Researcher: The target is a mobile element protein from Lactiplantibacillus plantarum.

Target sequence: MFQDHSTKVLLQIKDPNITDLVVQGATNGSLQVLAKLTYPVTVCARCGKRSMVKDGFKTVHIRIPRISERVTILNLKKQRFICKNCGKSSLTTTTLVKNIIKYLKTVCMPLIYH

Starting minibinder: SNAMAERVAEMVINRLKQIGRFDDFAIQEAMDEMIARVGLDGLSKGKLDELQDFVADYVDQWIVDNQ

Modeller: All the structures and outcomes here are computed predictions, not laboratory measurements.

Researcher: What does Gln61Tyr do in the binder's third helix?

Modeller: It ranks lower than the start, which remains the current lead. Neither can be placed reliably on the target, so contacts offer no explanation.

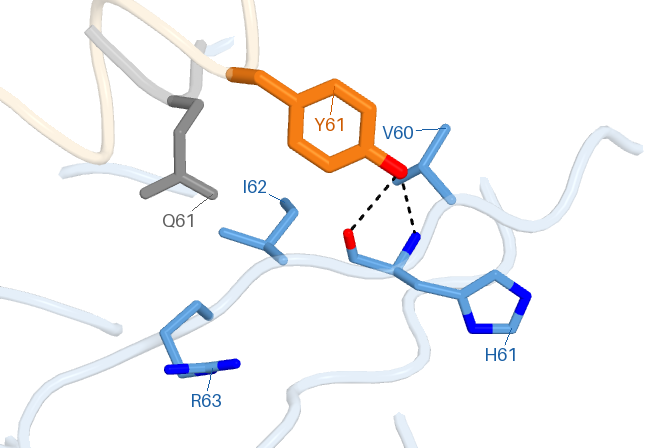
Gln61Tyr, with the old side chain gray, the new one orange, and target Val60, His61, Ile62 and Arg63 blue. In every panel, a dashed line is a polar contact in that particular model; only those that persist from model to model count as bonds in the text.

Researcher: And Glu29Gln/Asp49Gln/Gln67Leu, spanning the second helix, third helix and tail?

Modeller: This mutant ranks higher and becomes the current lead. A defined pose appears: Gln49 hydrogen-bonds to target Arg80 and Ser89, and Leu67's backbone to target Lys98. Gln29 has no consistent partner. The swaps arrive together, so none earns individual credit.

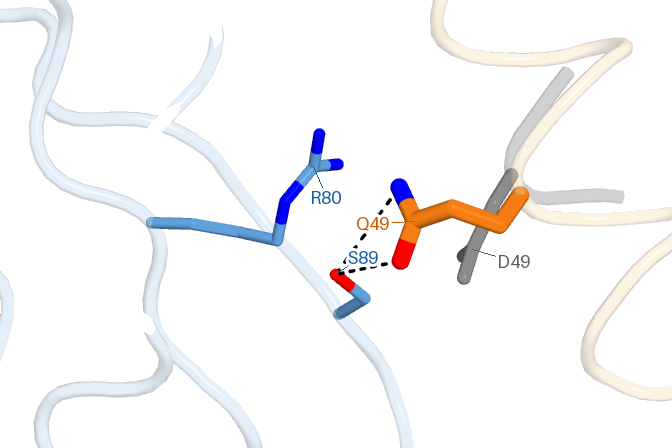
Asp49Gln with target Arg80 and Ser89.

Researcher: What about Gln28Tyr in the second helix?

Modeller: Predicted binding is much stronger, and the swap is kept. Glutamine only grazes target Lys88 and Ser90, whereas tyrosine lies against target Arg46 and Ser90 and hydrogen-bonds to Leu91's backbone. A broad ring with a polar tip seems to suit this patch. Binder Gln29 also engages target Ala45, though contacts with target Ser89 and Ile101 are lost.

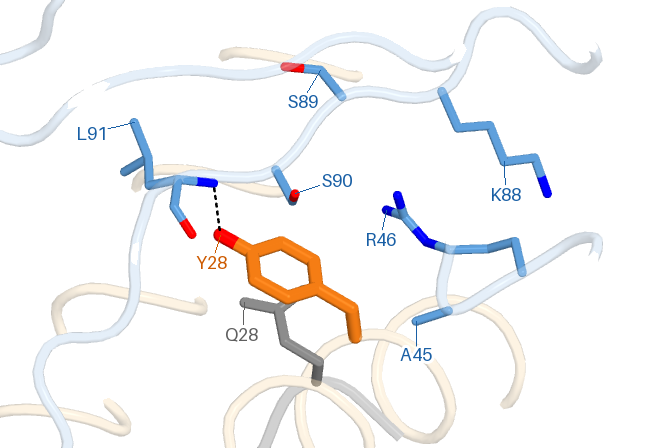
Gln28Tyr with target Arg46, Lys88, Ser90 and Leu91.

Researcher: How does Tyr28Phe compare?

Modeller: The calculation disfavors it. The ring still meets target Arg46 and Ser90 and rests on Leu91, but the hydrogen bond is gone, suggesting that the hydroxyl matters. Binder Gln49 also trades packing against target Arg80 for a bond to Ser89.

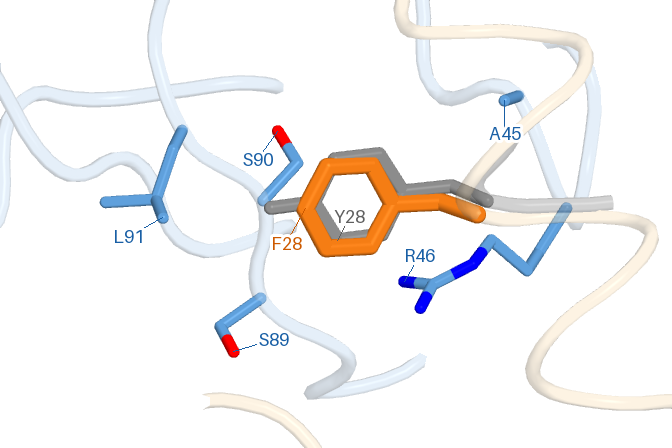
Tyr28Phe with target Arg46, Ser90 and Leu91.

Researcher: And Gln61Glu in the third helix?

Modeller: The modelled interface deteriorates sharply. Glutamine rests against target Arg63 and hydrogen-bonds to its backbone; glutamate merely brushes target Ile62, which also loses contact with binder Val64. The likely need is a well-placed hydrogen-bond donor, which the amide has and a carboxylate lacks.

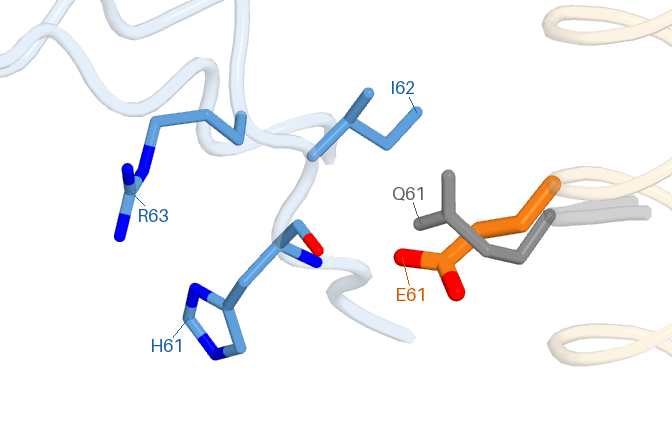
Gln61Glu with target His61, Ile62 and Arg63.

Researcher: What happens with Leu67Ile at the binder's tail?

Modeller: The ranking is essentially unchanged, and leucine stays. The backbone hydrogen bond to target Lys98 disappears, so this terminal contact probably contributes little.

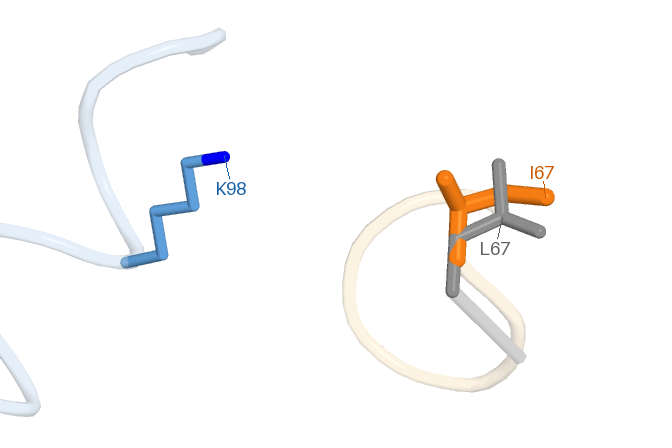
Leu67Ile with target Lys98.

Researcher: And Asp60Leu in the third helix?

Modeller: Predicted binding is weaker. Aspartate forms a salt bridge with target Lys78 and a hydrogen bond with Thr94, while leucine only packs against target Ile62 and Thr94. That apparently cannot replace the charge pairing, even with binder Asp24 now bonding to Thr94. Binder Gln29 also releases target Ala45.

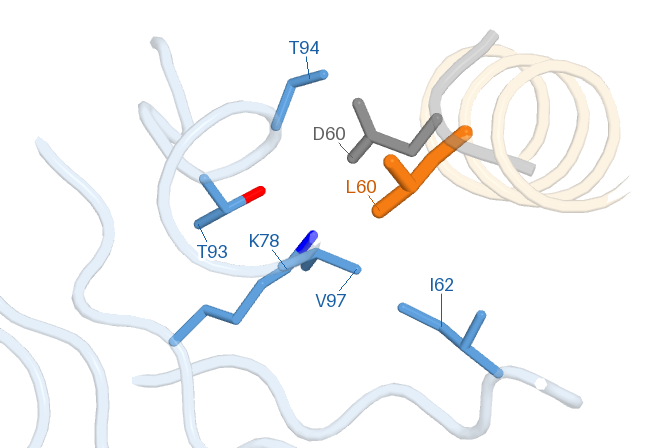
Asp60Leu with target Ile62, Lys78 and Thr94.

Researcher: How does Gln29Tyr/Asp53Glu/Val64Leu fare, across the second and third helices?

Modeller: It ranks far lower. Tyr29 loses glutamine's packing against target Ala45 and the bond to its backbone. Glu53 preserves the salt bridge to target Arg80, though binder Gln49 no longer leans on that arginine. Leu64 keeps target Ile62 but exchanges Ile64 for Lys98 and Ile101. Any of these bulkier side chains could be responsible.

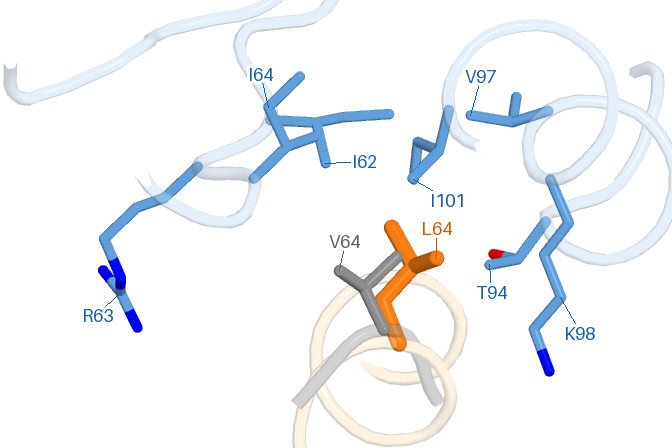
Val64Leu with target Ile62, Ile64, Lys98 and Ile101.

Researcher: What about Gln49Asn, early in the third helix?

Modeller: This swap is disfavored. Glutamine lies against target Arg80, whereas asparagine only skims Ser89. With the same amide but one fewer methylene, it probably lacks the reach.

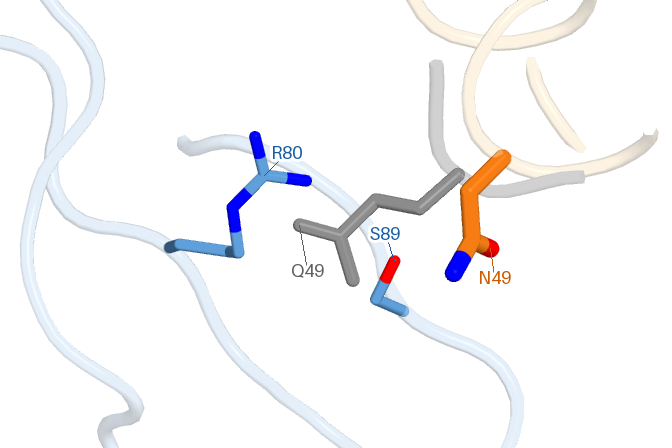
Gln49Asn with target Arg80 and Ser89.

Researcher: And Asp32Lys/Asp60Leu/Asp65Glu, on the second and third helices?

Modeller: Predicted binding is far weaker, with no dependable pose. In the current lead, Asp32 forms salt bridges with target Arg46 and Lys88, and Asp60 with target Lys78, while Asp65 hardly reaches target Arg63. Lys32 plausibly repels its basic neighbours, but Asp60Leu is already unfavorable alone.

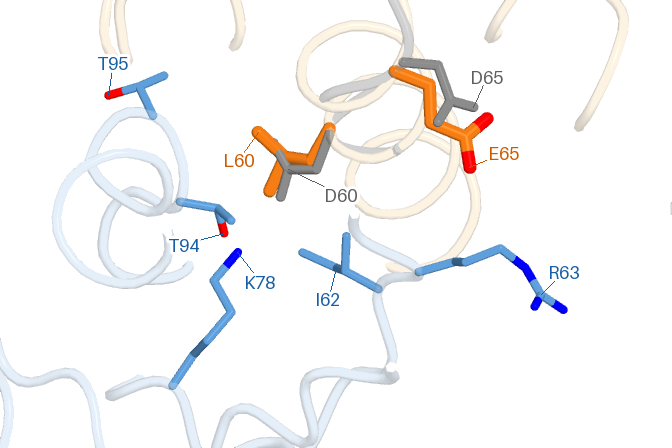
Asp60Leu/Asp65Glu laid onto the earlier design's pose, with target Arg63, Lys78 and Thr94.

Researcher: Back in the second helix, how does Tyr28Asp do?

Modeller: It ranks lower. Aspartate sits against target Ala45, Lys88 and Ser90, giving up tyrosine's contact with Arg46 and its bond to Leu91. Binder Asp24 picks up target Tyr39, but binder Gln29, Asp32 and Gln49 each lose an interaction. Even beside basic residues, a short acid seems a poor substitute for the ring's reach.

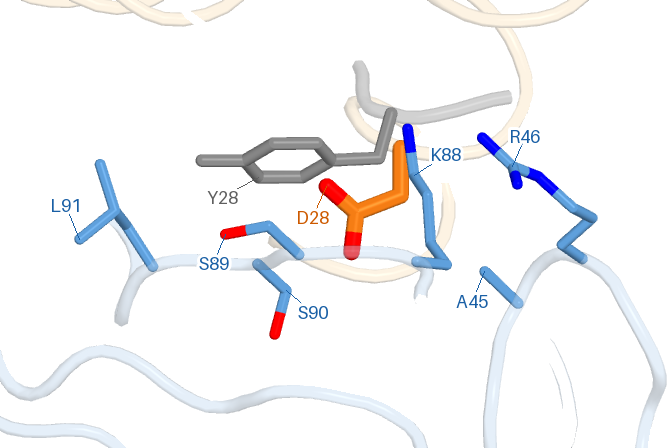
Tyr28Asp with target Ala45, Arg46, Lys88, Ser90 and Leu91.

Researcher: What does Asp24Asn/Gln52Val/Asp53Glu do, on the second and third helices?

Modeller: The calculation strongly disfavors it, and its placement becomes uncertain. Beforehand, Asp24 rests on target Thr93, Gln52 grazes target Arg46 and Ser89, and Asp53 meets target Lys58 and Arg80. Both mutants containing Asp53Glu rank far lower, which is suggestive, but neither isolates it.

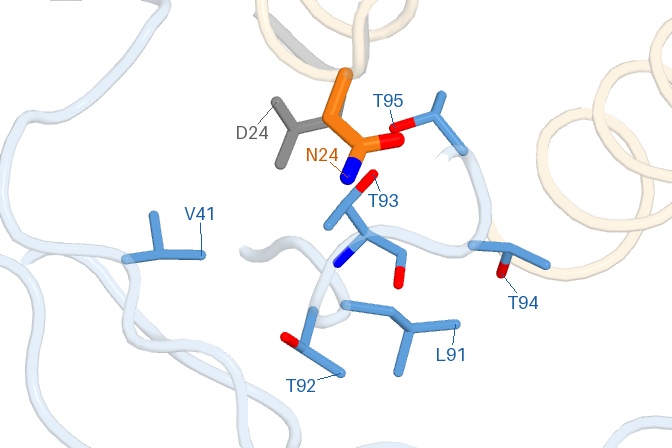
Asp24Asn laid onto the earlier design's pose, with target Thr92, Thr93 and Thr94.

Researcher: And Asp32Gly in the second helix?

Modeller: Predicted binding is much weaker, and the binder has no settled position. Glycine removes the carboxylate that bridges target Arg46 and Lys88, which points to that pairing as an anchor. Its flexibility may also destabilize the helix.

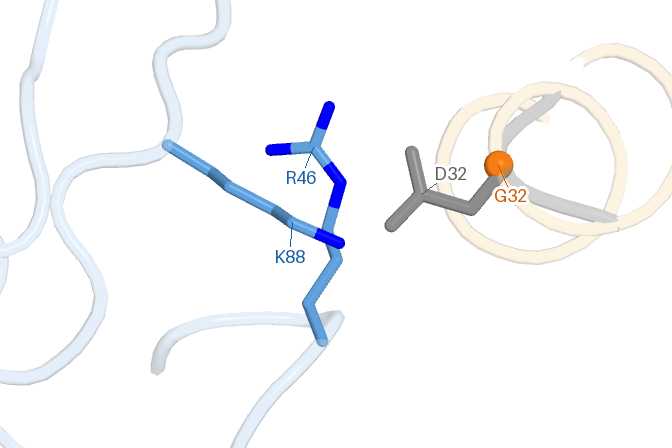
Asp32Gly laid onto the earlier design's pose, with target Arg46 and Lys88.

Researcher: What about Phe22Tyr/Phe25Ala/Tyr28Gly, in that helix and the loop before it?

Modeller: The modelled interface deteriorates. Position 22 loses a faint contact with target Thr95. Phe25 covers target Val43 and Ala45, whereas alanine scarcely reaches Ala45. Gly28 bonds to target Arg46 through its backbone but has no ring to pack. New contacts from binder Asp24 and Asp53 apparently fail to offset the lost aromatic surface, though each swap's share is unclear.

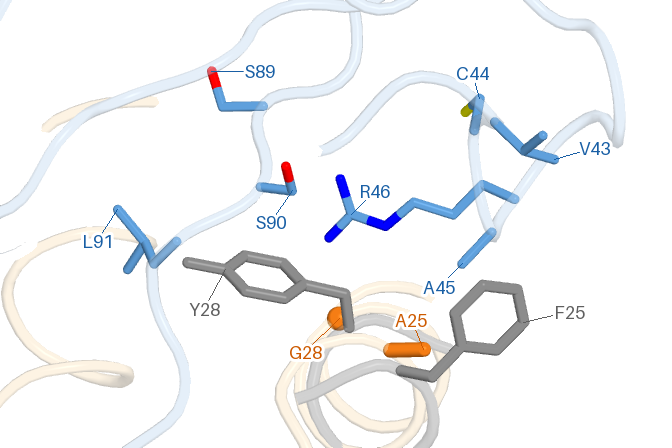
Phe25Ala/Tyr28Gly with target Val43, Ala45, Arg46, Ser90 and Leu91.

Researcher: How does Asp24His/Asp53Gln/Gln61Tyr compare?

Modeller: It ranks much lower and cannot be placed with confidence. The swaps alter the residues that rest on target Thr93, pair with Arg80 and bond to Arg63's backbone. Removing acids beside a basic surface is a plausible cost, but Gln61Tyr is also unfavorable alone in the starting design.

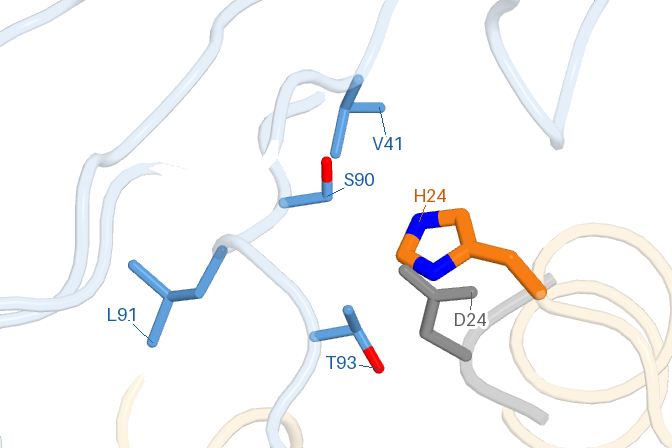
Asp24His with target Val41, Ser90, Leu91 and Thr93.

Researcher: And Gln52Glu in the third helix?

Modeller: The calculation favors it, making it the current lead. Glutamine only brushes target Arg46 and Ser89, while glutamate forms a salt bridge with Arg46. The two side chains are nearly the same size, so the gain probably comes from charge. That arginine now pairs with both binder Asp32 and Glu52.

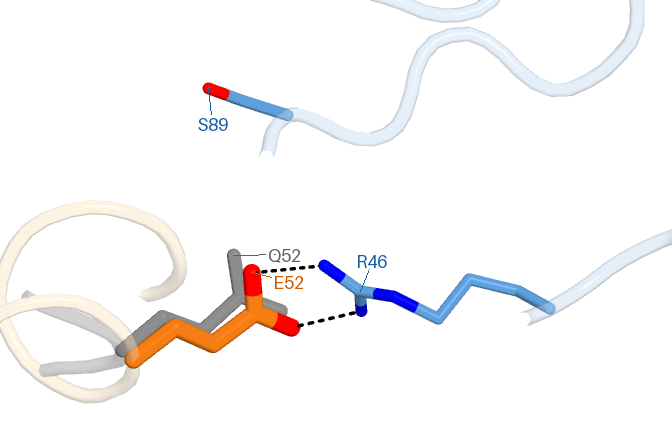
Gln52Glu with target Arg46 and Ser89.

Researcher: What happens with Asp32Gln?

Modeller: This mutant ranks far lower, without a reliable pose. Glutamine suits helices and can hydrogen-bond, but cannot reproduce the salt bridges to target Arg46 and Lys88. Together with Asp32Gly, this suggests that the negative charge matters, even with binder Glu52 present.

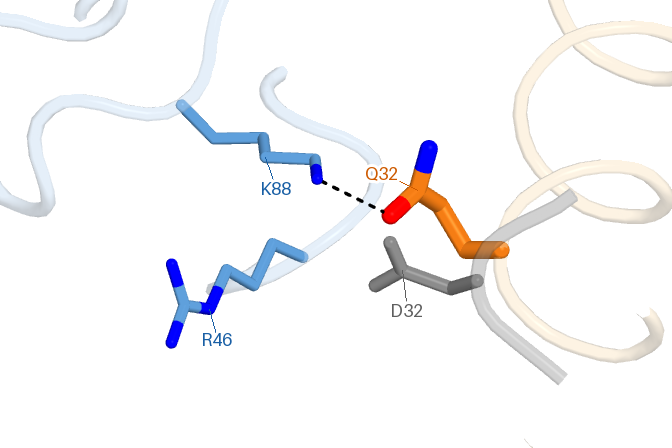
Asp32Gln with target Arg46 and Lys88.

Researcher: And Gln29Phe/Asp57Leu/Gln61Asp, across the second and third helices?

Modeller: Predicted binding is far weaker, and no clear arrangement emerges. In the current lead, Gln29 lies against target Ala45, Asp57 against target Val60, and Gln61 bonds to target Arg63's backbone. Another acid at position 61 echoes Gln61Glu, although the accompanying swaps may contribute too.

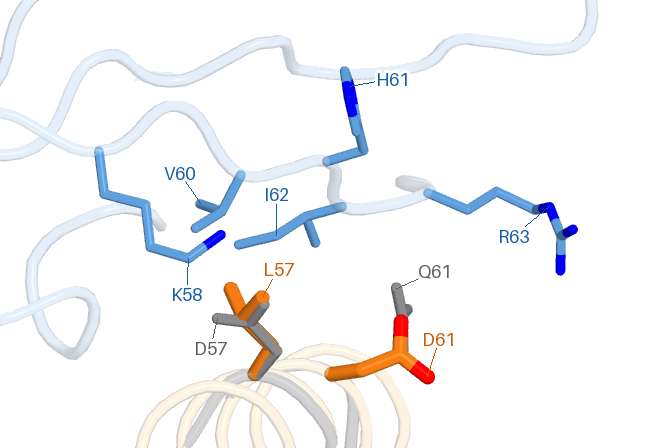
Asp57Leu/Gln61Asp laid onto the earlier design's pose, with target Lys58, Val60, Ile62 and Arg63.

Researcher: What does Tyr28Pro do?

Modeller: It is heavily disfavored, leaving the pose in doubt. Proline offers neither the broad ring that meets target Arg46 and Ser90 nor the hydroxyl that reaches Leu91. It also lacks a backbone amide hydrogen, so it may distort the second helix.

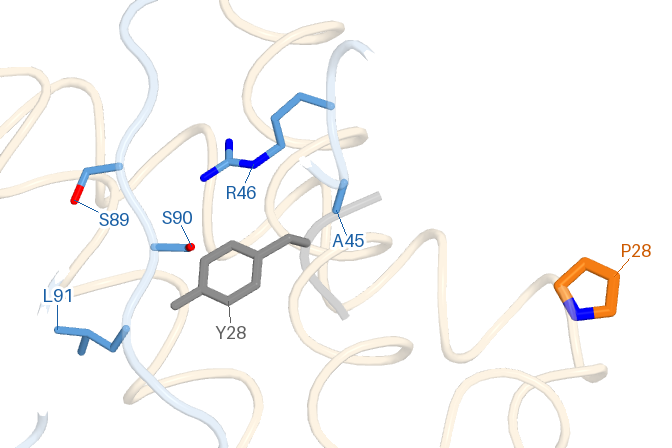
Tyr28Pro laid onto the earlier design's pose, with target Arg46, Ser90 and Leu91.

Researcher: Which design ranks highest overall?

Modeller: The one carrying Gln28Tyr/Glu29Gln/Asp49Gln/Gln52Glu/Gln67Leu. It ranks far above the start and has a confidently predicted interface.

Final sequence: SNAMAERVAEMVINRLKQIGRFDDFAIYQAMDEMIARVGLDGLSKGKLQELEDFVADYVDQWIVDNL

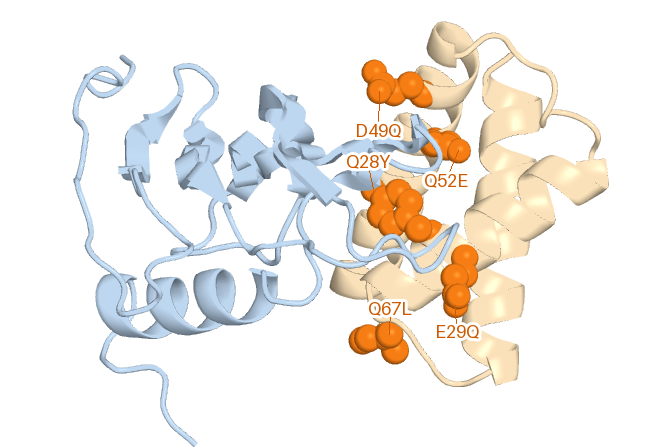
The whole final complex, with the target pale blue, the binder pale orange, and side chains that differ from the start as orange spheres.

Researcher: What does this target want from a binder?

Modeller: The predictions favor two helices that present acids to the target's basic residues: binder Asp32 to target Arg46 and Lys88, Glu52 to Arg46, Asp53 to Arg80, and Asp60 to Lys78. Single swaps support positions 32, 52 and 60, with the largest penalties at 32.

They also favor tyrosine at binder position 28, combining packing with a hydrogen bond, and glutamine at 49 and 61, apparently for reach and for a backbone bond respectively. Binder Phe25 supplies hydrophobic contact with target Val43 and Ala45, and binder Val64 with target Ile62 and Val97, though neither is varied alone. The tail tolerates leucine or isoleucine.

The calculation disfavors neutralizing Asp32 or Asp60, replacing Tyr28 even with phenylalanine, shortening Gln49, or putting glycine or proline at the second helix's contact positions. Extra acid at 28 or 61 also ranks lower, so negative charge seems to help only where it reaches a basic partner without displacing a useful contact.